Scientist: The target is Chromosome 7 open reading frame 50, from Boreoeutheria, possibly just one domain of it.

Target sequence: DVDTELSPEEKRVLERKLKKERKKAERQRLRESGITAQNPPARHSGAELALAYLCGWAQKHKDWRFQKTRQTWLLLHMYNSDKVPNEHFPTLLAYLEGLQGRARELTVQKAEALMQELDEVGARDPDPLLLEKAQRARQVLQLLS

Starting minibinder: NEEEEEEEIERRFREEFSKIRERFLERLARARDRREKKRLKKRFRRQFYRLFKRYGDEISLEIWLRFFRFYRKLIQ

Predicted starting complex, target first:
């Protein structure tokens, strides 16, 4: 009678896999019962957190506080309309007006670089996406320079 | 009439740019060394962006890019 036994390491791997499957099944069961969207707190994306940060600032929410991580995210993604939609960009411009020091300098330099890139590329082969970024860059330069 | 108003705004912007450009070029021609030329270019940059701040989005992106190109060539 030949019996195939799992090694201790194989048993631990199997146990972890079964635990993952049970957790997945538990999530599915909760979803089917209609509890999913309101019980497990969804992890908010960086975009959702940064836009909430911006909106809280604009609404003067009493619990609002400066968060460098959220500001950095906004400055990094401000030219991507998929991440910072056009409806939020005027609010971001208002927020940017208060920038000082190195963050302000880098923001101006990046906007200048985008305008320069458009002049070198867009005149020969205009890219609608680059043109949209250039429009945002113009607004930044008009505000901060 | 919106087209006439836009043309007047662009004409006024061109006129103001021409004034700061002529003053810049006149002073640049008299500049004695590299340090003075650098100071003049910094002043011209401030004047150029102040002008664009005044006109805001009343100037089309196409016009803005044209004058930005002129400005860049002047400070090279």
């Amino acid at each position: 009678d030949v019996d195939t036994e799992l090694s201790p390491e194989e048993k631990r791997v199997l146990e972890r896999k079964l635990k993952k499957e049970r957790k997945k099944a538990e999530r599915q069961r909760l979803r089917e019962s209609g509890i999913t969207a309101q019980n497990p707190p969804a992890r908010h994306s960086g975009a959702e957190l940064a836009l909430a940060y911006l909106c809280g600032w604009a609404q003067k929410h009493k619990d609002w506080r400066f968060q460098k991580t959220r500001q950095t995210w906004l400055l990094l993604h401000m030219y991507n309309s998929d991440k910072v939609p056009n409806e939020h960009f005027p609010t971001l411009l208002a927020y940017l007006e208060g920038l000082q020091g190195r963050a302000r300098e880098l923001t101006v330099q990046k906007a200048e670089a985008l305008m320069q890139e458009l002049d070198e590329v867009g005149a020969r082969d205009p890219d609608p996406l680059l043109l949209e970024k250039a429009q945002r860059a113009r607004q930044v330069l008009q505000l901060l320079s | 009439n919106e087209e006439e108003e836009e043309e007047e705004i662009e004409r006024r912007f061109r006129e103001e740019f021409s004034k700061i450009r002529e003053r810049f070029l006149e002073r640049l021609a008299r500049a004695r060394d590299r340090r003075e030329k650098k100071r003049l270019k910094k002043r011209f940059r401030r004047q150029f962006y102040r002008l664009f701040k005044r006109y805001g989005d009343e100037i089309s992106l196409e016009i803005w890019l044209r004058f930005f190109r002129f400005y860049r060539k002047l400070i090279q």

Colleague: All structures and binding effects here are computed, and none of these binders has been made or tested.

Scientist: What does Y49S, in the binder's second helix, do?

Colleague: It is predicted to weaken binding. A large aromatic ring gives way to a small hydroxyl side chain, but neither design docks convincingly, so I can't point to a lost contact. The starting design remains the template, the best design so far.

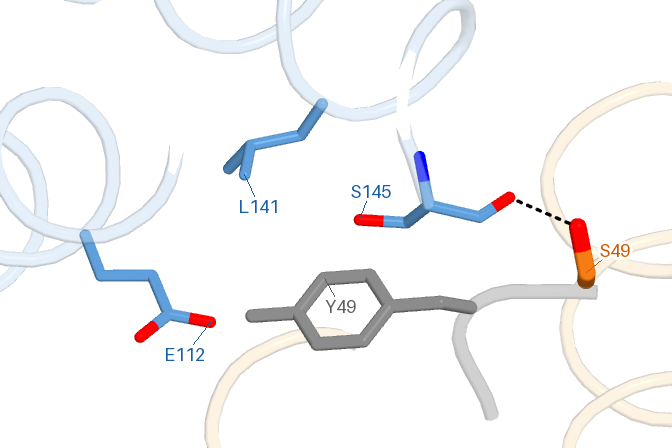
Y49S near the target's Glu112, Leu141 and Ser145, with the old side chain gray, the new one orange and target residues blue. In every panel, a dashed line is a polar contact in that particular model; the discussion ignores those that don't recur across predictions.

Scientist: And K53Y+R72K, in the second and third helices?

Colleague: That variant underperforms in silico. One substitution trades a positive charge for a ring and the other keeps its charge. The binder's placement is still uncertain, and this pair alone can't tell us which matters.

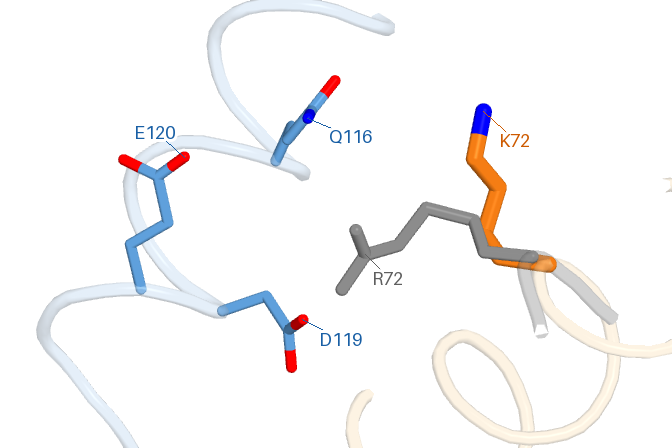
R72K with the target's Gln116, Asp119 and Glu120.

Scientist: What about F68L in the third helix?

Colleague: Predicted binding weakens. Leucine is still hydrophobic but lacks phenylalanine's broad, flat face. That may matter, though there is no reliable pose to check it against.

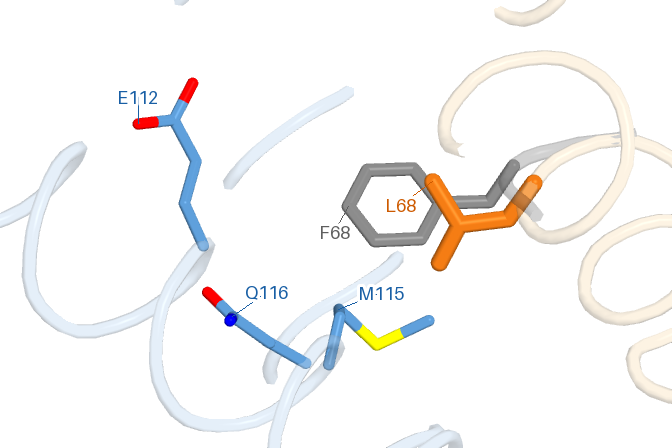
F68L beside the target's Glu112, Met115 and Gln116.

Scientist: Suppose we reverse a charge with R72E?

Colleague: It underperforms the template in silico. Repulsion from acidic target residues is conceivable, but the docking is too uncertain to establish it.

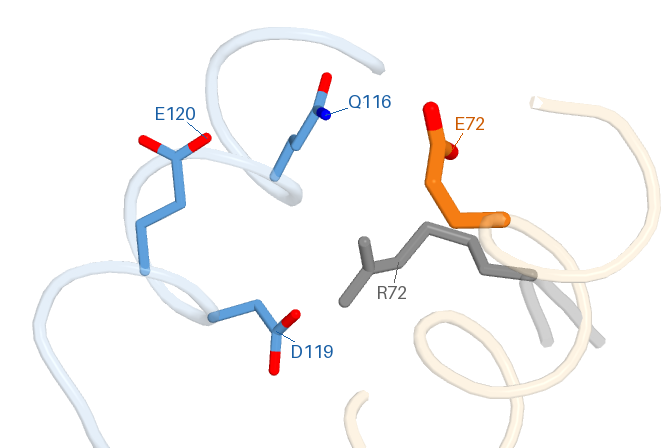
R72E with the target's Gln116, Asp119 and Glu120.

Scientist: How does Y49I fare?

Colleague: It is predicted to weaken binding, again without a trustworthy pose. Neither small, polar serine nor hydrophobic isoleucine replaces the binder's Tyr49, which suggests that its ring, its hydroxyl or its reach is useful.

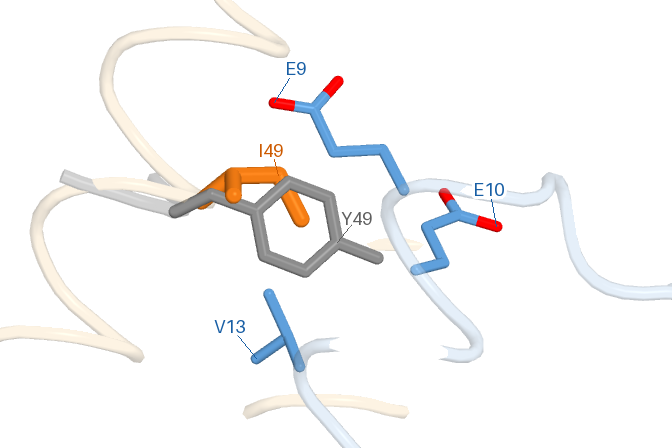
Y49I near the target's Glu9, Glu10 and Val13, with the old binder laid onto the new pose.

Scientist: And F52Y, in the second helix?

Colleague: This variant also underperforms in silico. It adds only a hydroxyl, which can be costly to bury without a partner, but with both placements unresolved that is a guess.

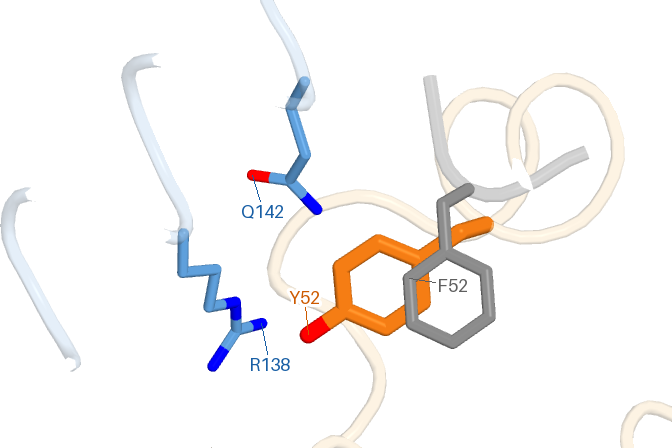
F52Y beside the target's Arg138 and Gln142.

Scientist: What does R72K do by itself?

Colleague: Predicted binding is essentially unchanged, and the docking stays uncertain, so the template stands. Since lysine is tolerated here, K53Y is the likelier cause of the earlier pair's decline.

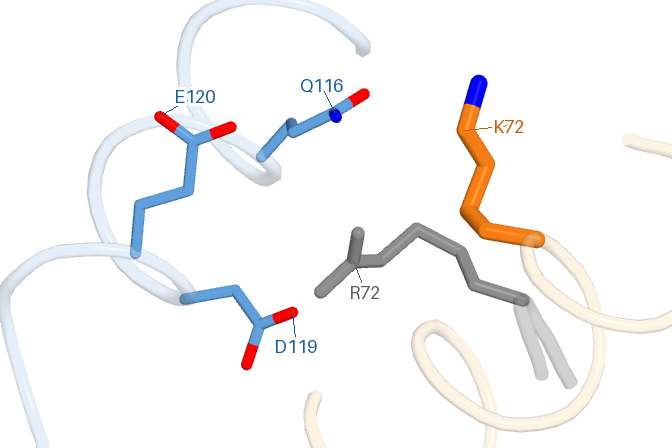
R72K alone, with the target's Gln116, Asp119 and Glu120.

Scientist: What happens with R46K+W64F?

Colleague: The pair is predicted to strengthen binding, and it becomes the template. The binder now adopts a well-defined pose. Its Phe64, in the third helix, rests against the target's Met115 and Arg138, while its Lys46, in the second, makes no consistent contact. A smaller ring may fit better than tryptophan between methionine and arginine's hydrocarbon stem, but neither substitution appears alone, so the credit belongs to both together.

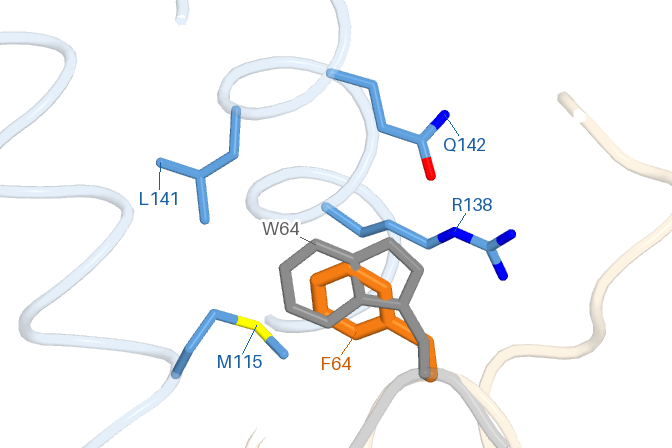
W64F among the target's Met115, Arg138, Leu141 and Gln142.

Scientist: On that template, what does L61R do?

Colleague: It is predicted to weaken binding. The binder's Leu61, early in the third helix, nestles against the target's Ala134, Gln135 and Arg138. With arginine there, the pose becomes unreliable, plausibly because a positive charge lands beside Arg138 where nonpolar packing is needed.

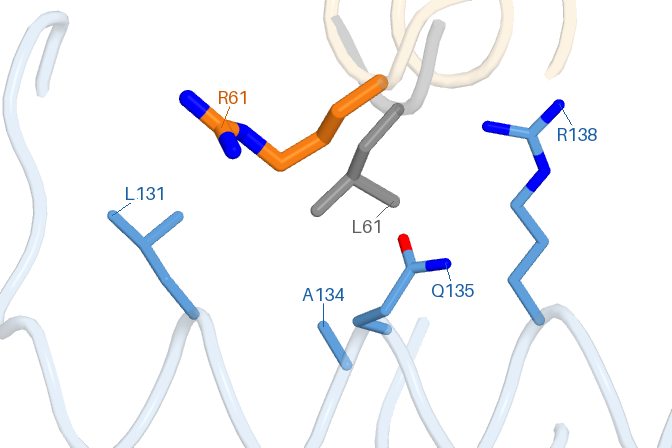
L61R with the target's Leu131, Ala134, Gln135 and Arg138.

Scientist: And K53M+R69I?

Colleague: The variant underperforms in silico. In the template, the binder's Lys53 lies against the target's Gln142, and its Arg69, in the third helix, touches and forms a salt bridge with the target's Asp119. The variant has no clear placement. Isoleucine can't make that bridge, which may contribute, but the two effects aren't separated.

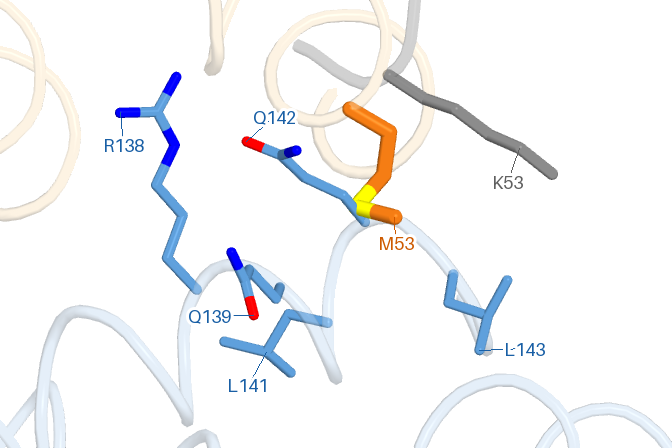
K53M near the target's Arg138, Gln139, Leu141, Gln142 and Leu143, with the variant laid onto the earlier design's pose.

Scientist: What about I59D, in the loop between those helices?

Colleague: Predicted binding weakens sharply. The binder's Ile59 hydrogen-bonds through its backbone to the target's Arg138, and the variant no longer docks convincingly. Aspartate might seem a natural partner for arginine, but the existing bond depends on where the backbone sits. Perhaps isoleucine's hydrophobic side chain holds the loop in shape.

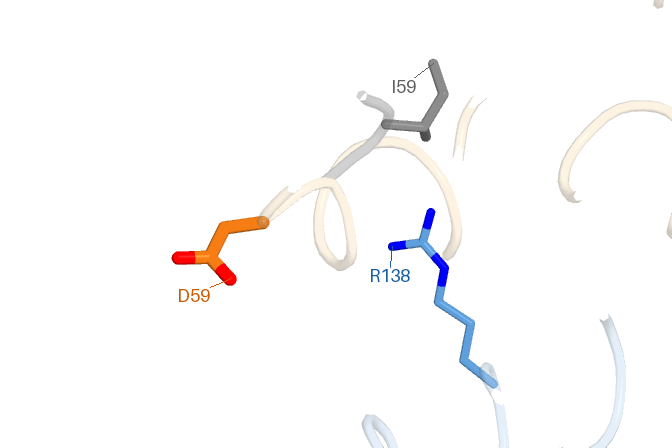
I59D by the target's Arg138, with the variant laid onto the earlier design's pose.

Scientist: How does F64K compare?

Colleague: It underperforms badly in silico. The ring that lay against the target's Met115 and Arg138 is gone, and so is the defined pose. Lysine probably covers that surface poorly while bringing like charges together. With tryptophan's earlier showing, this suggests a preference for a moderately sized nonpolar ring.

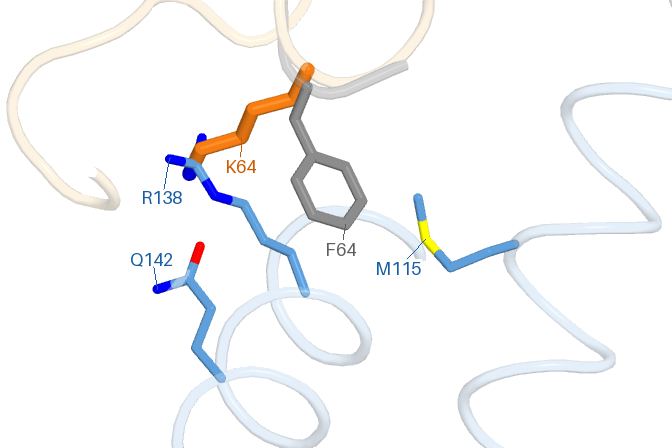
F64K near the target's Met115, Arg138 and Gln142, with the variant laid onto the earlier design's pose.

Scientist: And L61M?

Colleague: That is predicted to strengthen binding, and it joins the template. Methionine touches the same target residues as leucine, Ala134, Gln135 and Arg138, so the contacts alone don't explain the gain. Its flexible, unbranched chain may settle more closely against them, without the charge that arginine brought.

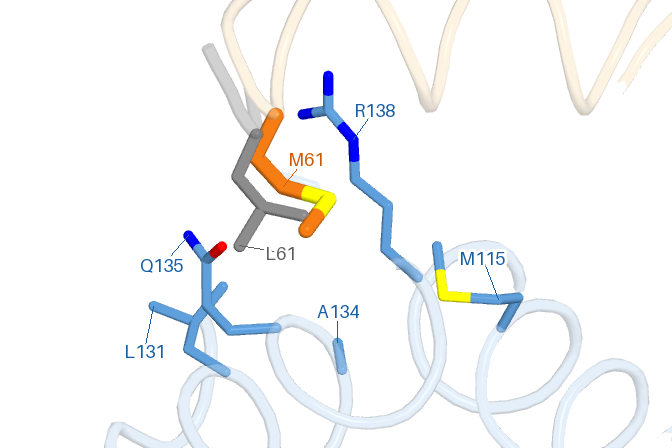
L61M among the target's Met115, Leu131, Ala134, Gln135 and Arg138.

Scientist: What does F68H do?

Colleague: It performs about the same in silico, so the template keeps phenylalanine. The binder's Phe68 leans on the target's Met115 and Gln116. Histidine keeps the Met115 contact, gives up Gln116 and hydrogen-bonds to the target's Glu112 and Asp119. The binder's Arg45 also gains a hydrogen bond to the target's Ser145. The new bonds may merely repay lost packing and the cost of shedding water. Both residues offer a flat ring, which leucine lacked in the starting design.

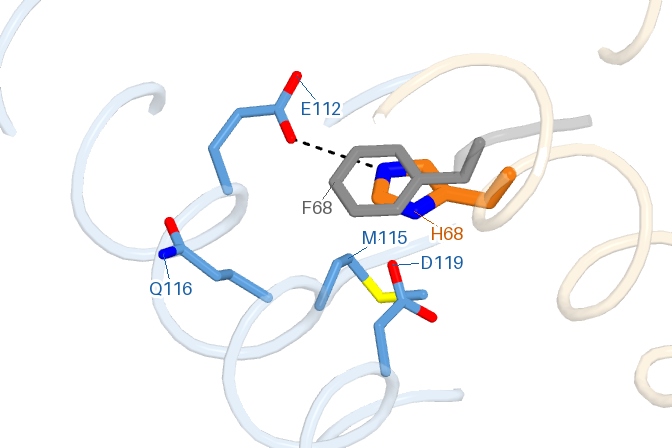
F68H with the target's Glu112, Met115, Gln116 and Asp119.

Scientist: What about R72M?

Colleague: It is predicted to strengthen binding greatly, and this variant becomes the template. The binder's Arg72 lies along the target's Gln116 and forms a salt bridge with Asp119, whereas Met72 only grazes the target's Glu112 and Gln116.

Elsewhere, the binder's Arg45 gains a salt bridge to the target's Glu105 and contact with Val108, and the binder's Leu65 meets the target's Asp119. Backbone hydrogen bonds from the binder's Gly56 and Ser60 to the target's Arg138 disappear. I infer that an uncharged side chain lets the binder settle differently. Removing the positive charge isn't enough, though, since glutamate underperformed in silico in the starting design, where lysine made little difference.

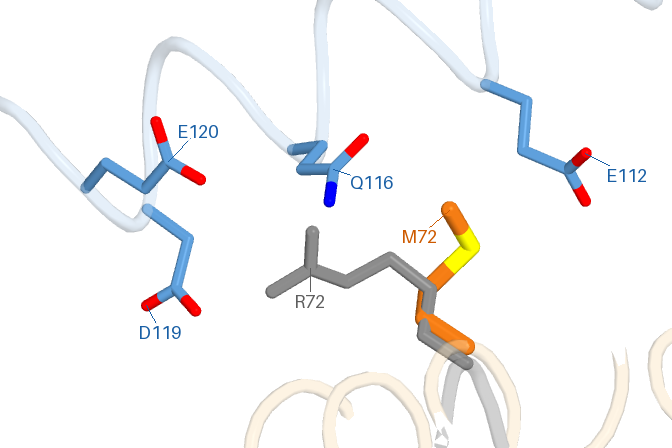
R72M with the target's Glu112, Gln116, Asp119 and Glu120.

Scientist: And I59L+S60V, both in the loop?

Colleague: Binding is predicted to be far weaker. In the template, the binder's Ile59 keeps its backbone bond to the target's Arg138, which the binder's Ser60 just brushes. The variant's placement is unreliable. Shifting one side chain's branch point and adding bulk next door could distort the loop, though I can't blame either substitution alone.

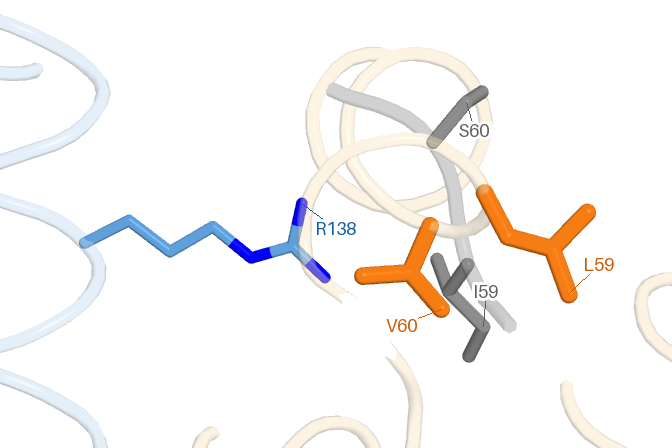
I59L+S60V by the target's Arg138, with the variant laid onto the earlier design's pose.

Scientist: How does L65K, in the third helix, fare?

Colleague: It underperforms in silico. The binder's Leu65 sits against the target's Met115 and Asp119, while lysine only skims the target's Asp119 and Ala134 and forms no salt bridge. The binder's Ser60 regains its backbone bond to the target's Arg138, but its Lys46 loses a contact that the template makes with the target's Ser145. Nonpolar cover for Met115 seems more valuable here than a charge near Asp119.

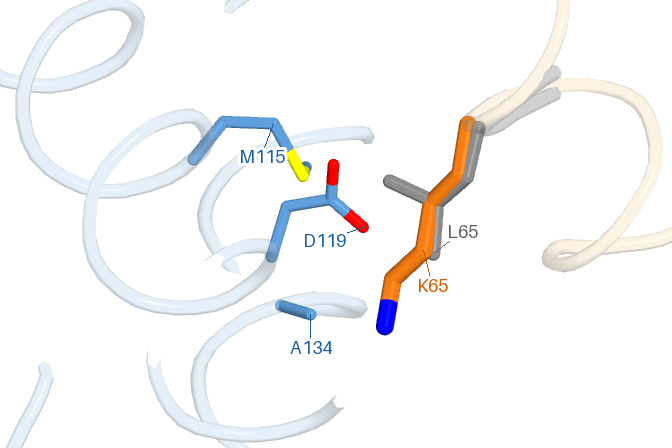
L65K with the target's Met115, Asp119 and Ala134.

Scientist: And F52E+L65W?

Colleague: Predicted binding falls steeply, and no dependable pose remains. In the template, the binder's Phe52 rests on the target's Gln142, and its Leu65 on the target's Met115 and Asp119. Glutamate replaces a packing ring with a charge, and tryptophan may be too bulky for leucine's space. Either or both could be responsible.

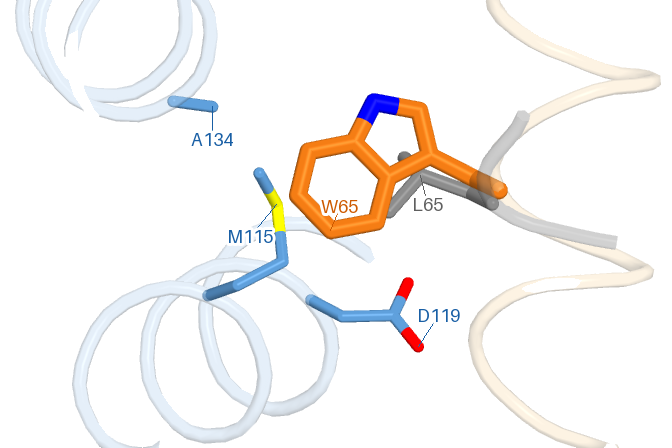
L65W near the target's Met115, Asp119 and Ala134, with the variant laid onto the earlier design's pose.

Scientist: Which design comes out best overall?

Colleague: The one carrying R46K+L61M+W64F+R72M. It far outperforms the starting design in silico and has a confidently modelled interface.

Final sequence: NEEEEEEEIERRFREEFSKIRERFLERLARARDRREKKRLKKRFRKQFYRLFKRYGDEISMEIFLRFFRFYMKLIQ

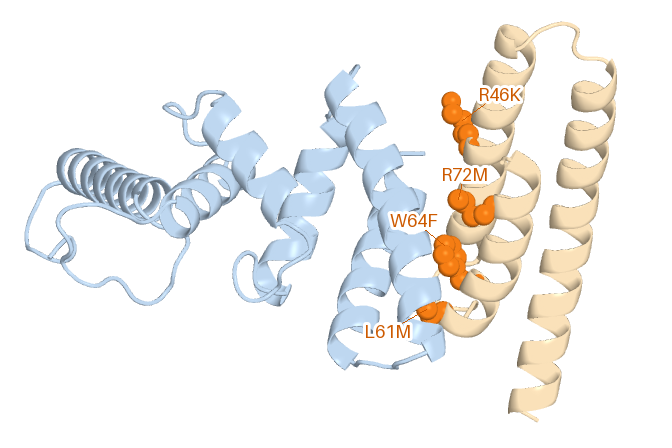
The final complex, with the target pale blue, the binder pale orange and side chains that differ from the start as orange spheres.

Scientist: So what does this target want from a binder?

Colleague: The predictions favor nonpolar packing around the target's Met115 and Arg138, supplied by the binder's third helix: flexible methionine at 61, phenylalanine at 64, leucine at 65 and a ring at 68, where histidine also serves. At the binder's position 72, they favor uncharged methionine, although it makes little contact itself.

Polar contacts surround that core. The binder's Arg45 and Arg69 pair with the target's Glu105 and Asp119, and its Tyr49 and Tyr71 hydrogen-bond to the target's Glu112. Tyr49 also lies against the target's Leu141 and Ser145, with the binder's Lys46 touching Ser145 too. The binder's Phe52 and Lys53 cover the target's Gln142, and its Ile59 backbone holds the target's Arg138. Arg45 and Tyr71 are never varied, so their importance rests on the model alone.

The predictions disfavor positive charges at binder positions 61, 64 and 65, acidic residues at 59 and 72, the tested replacements for the rings at 49 and 52, leucine at 68, and altering loop positions 59 and 60 together. They give no support for adding a charge simply because an opposite one lies nearby on the target.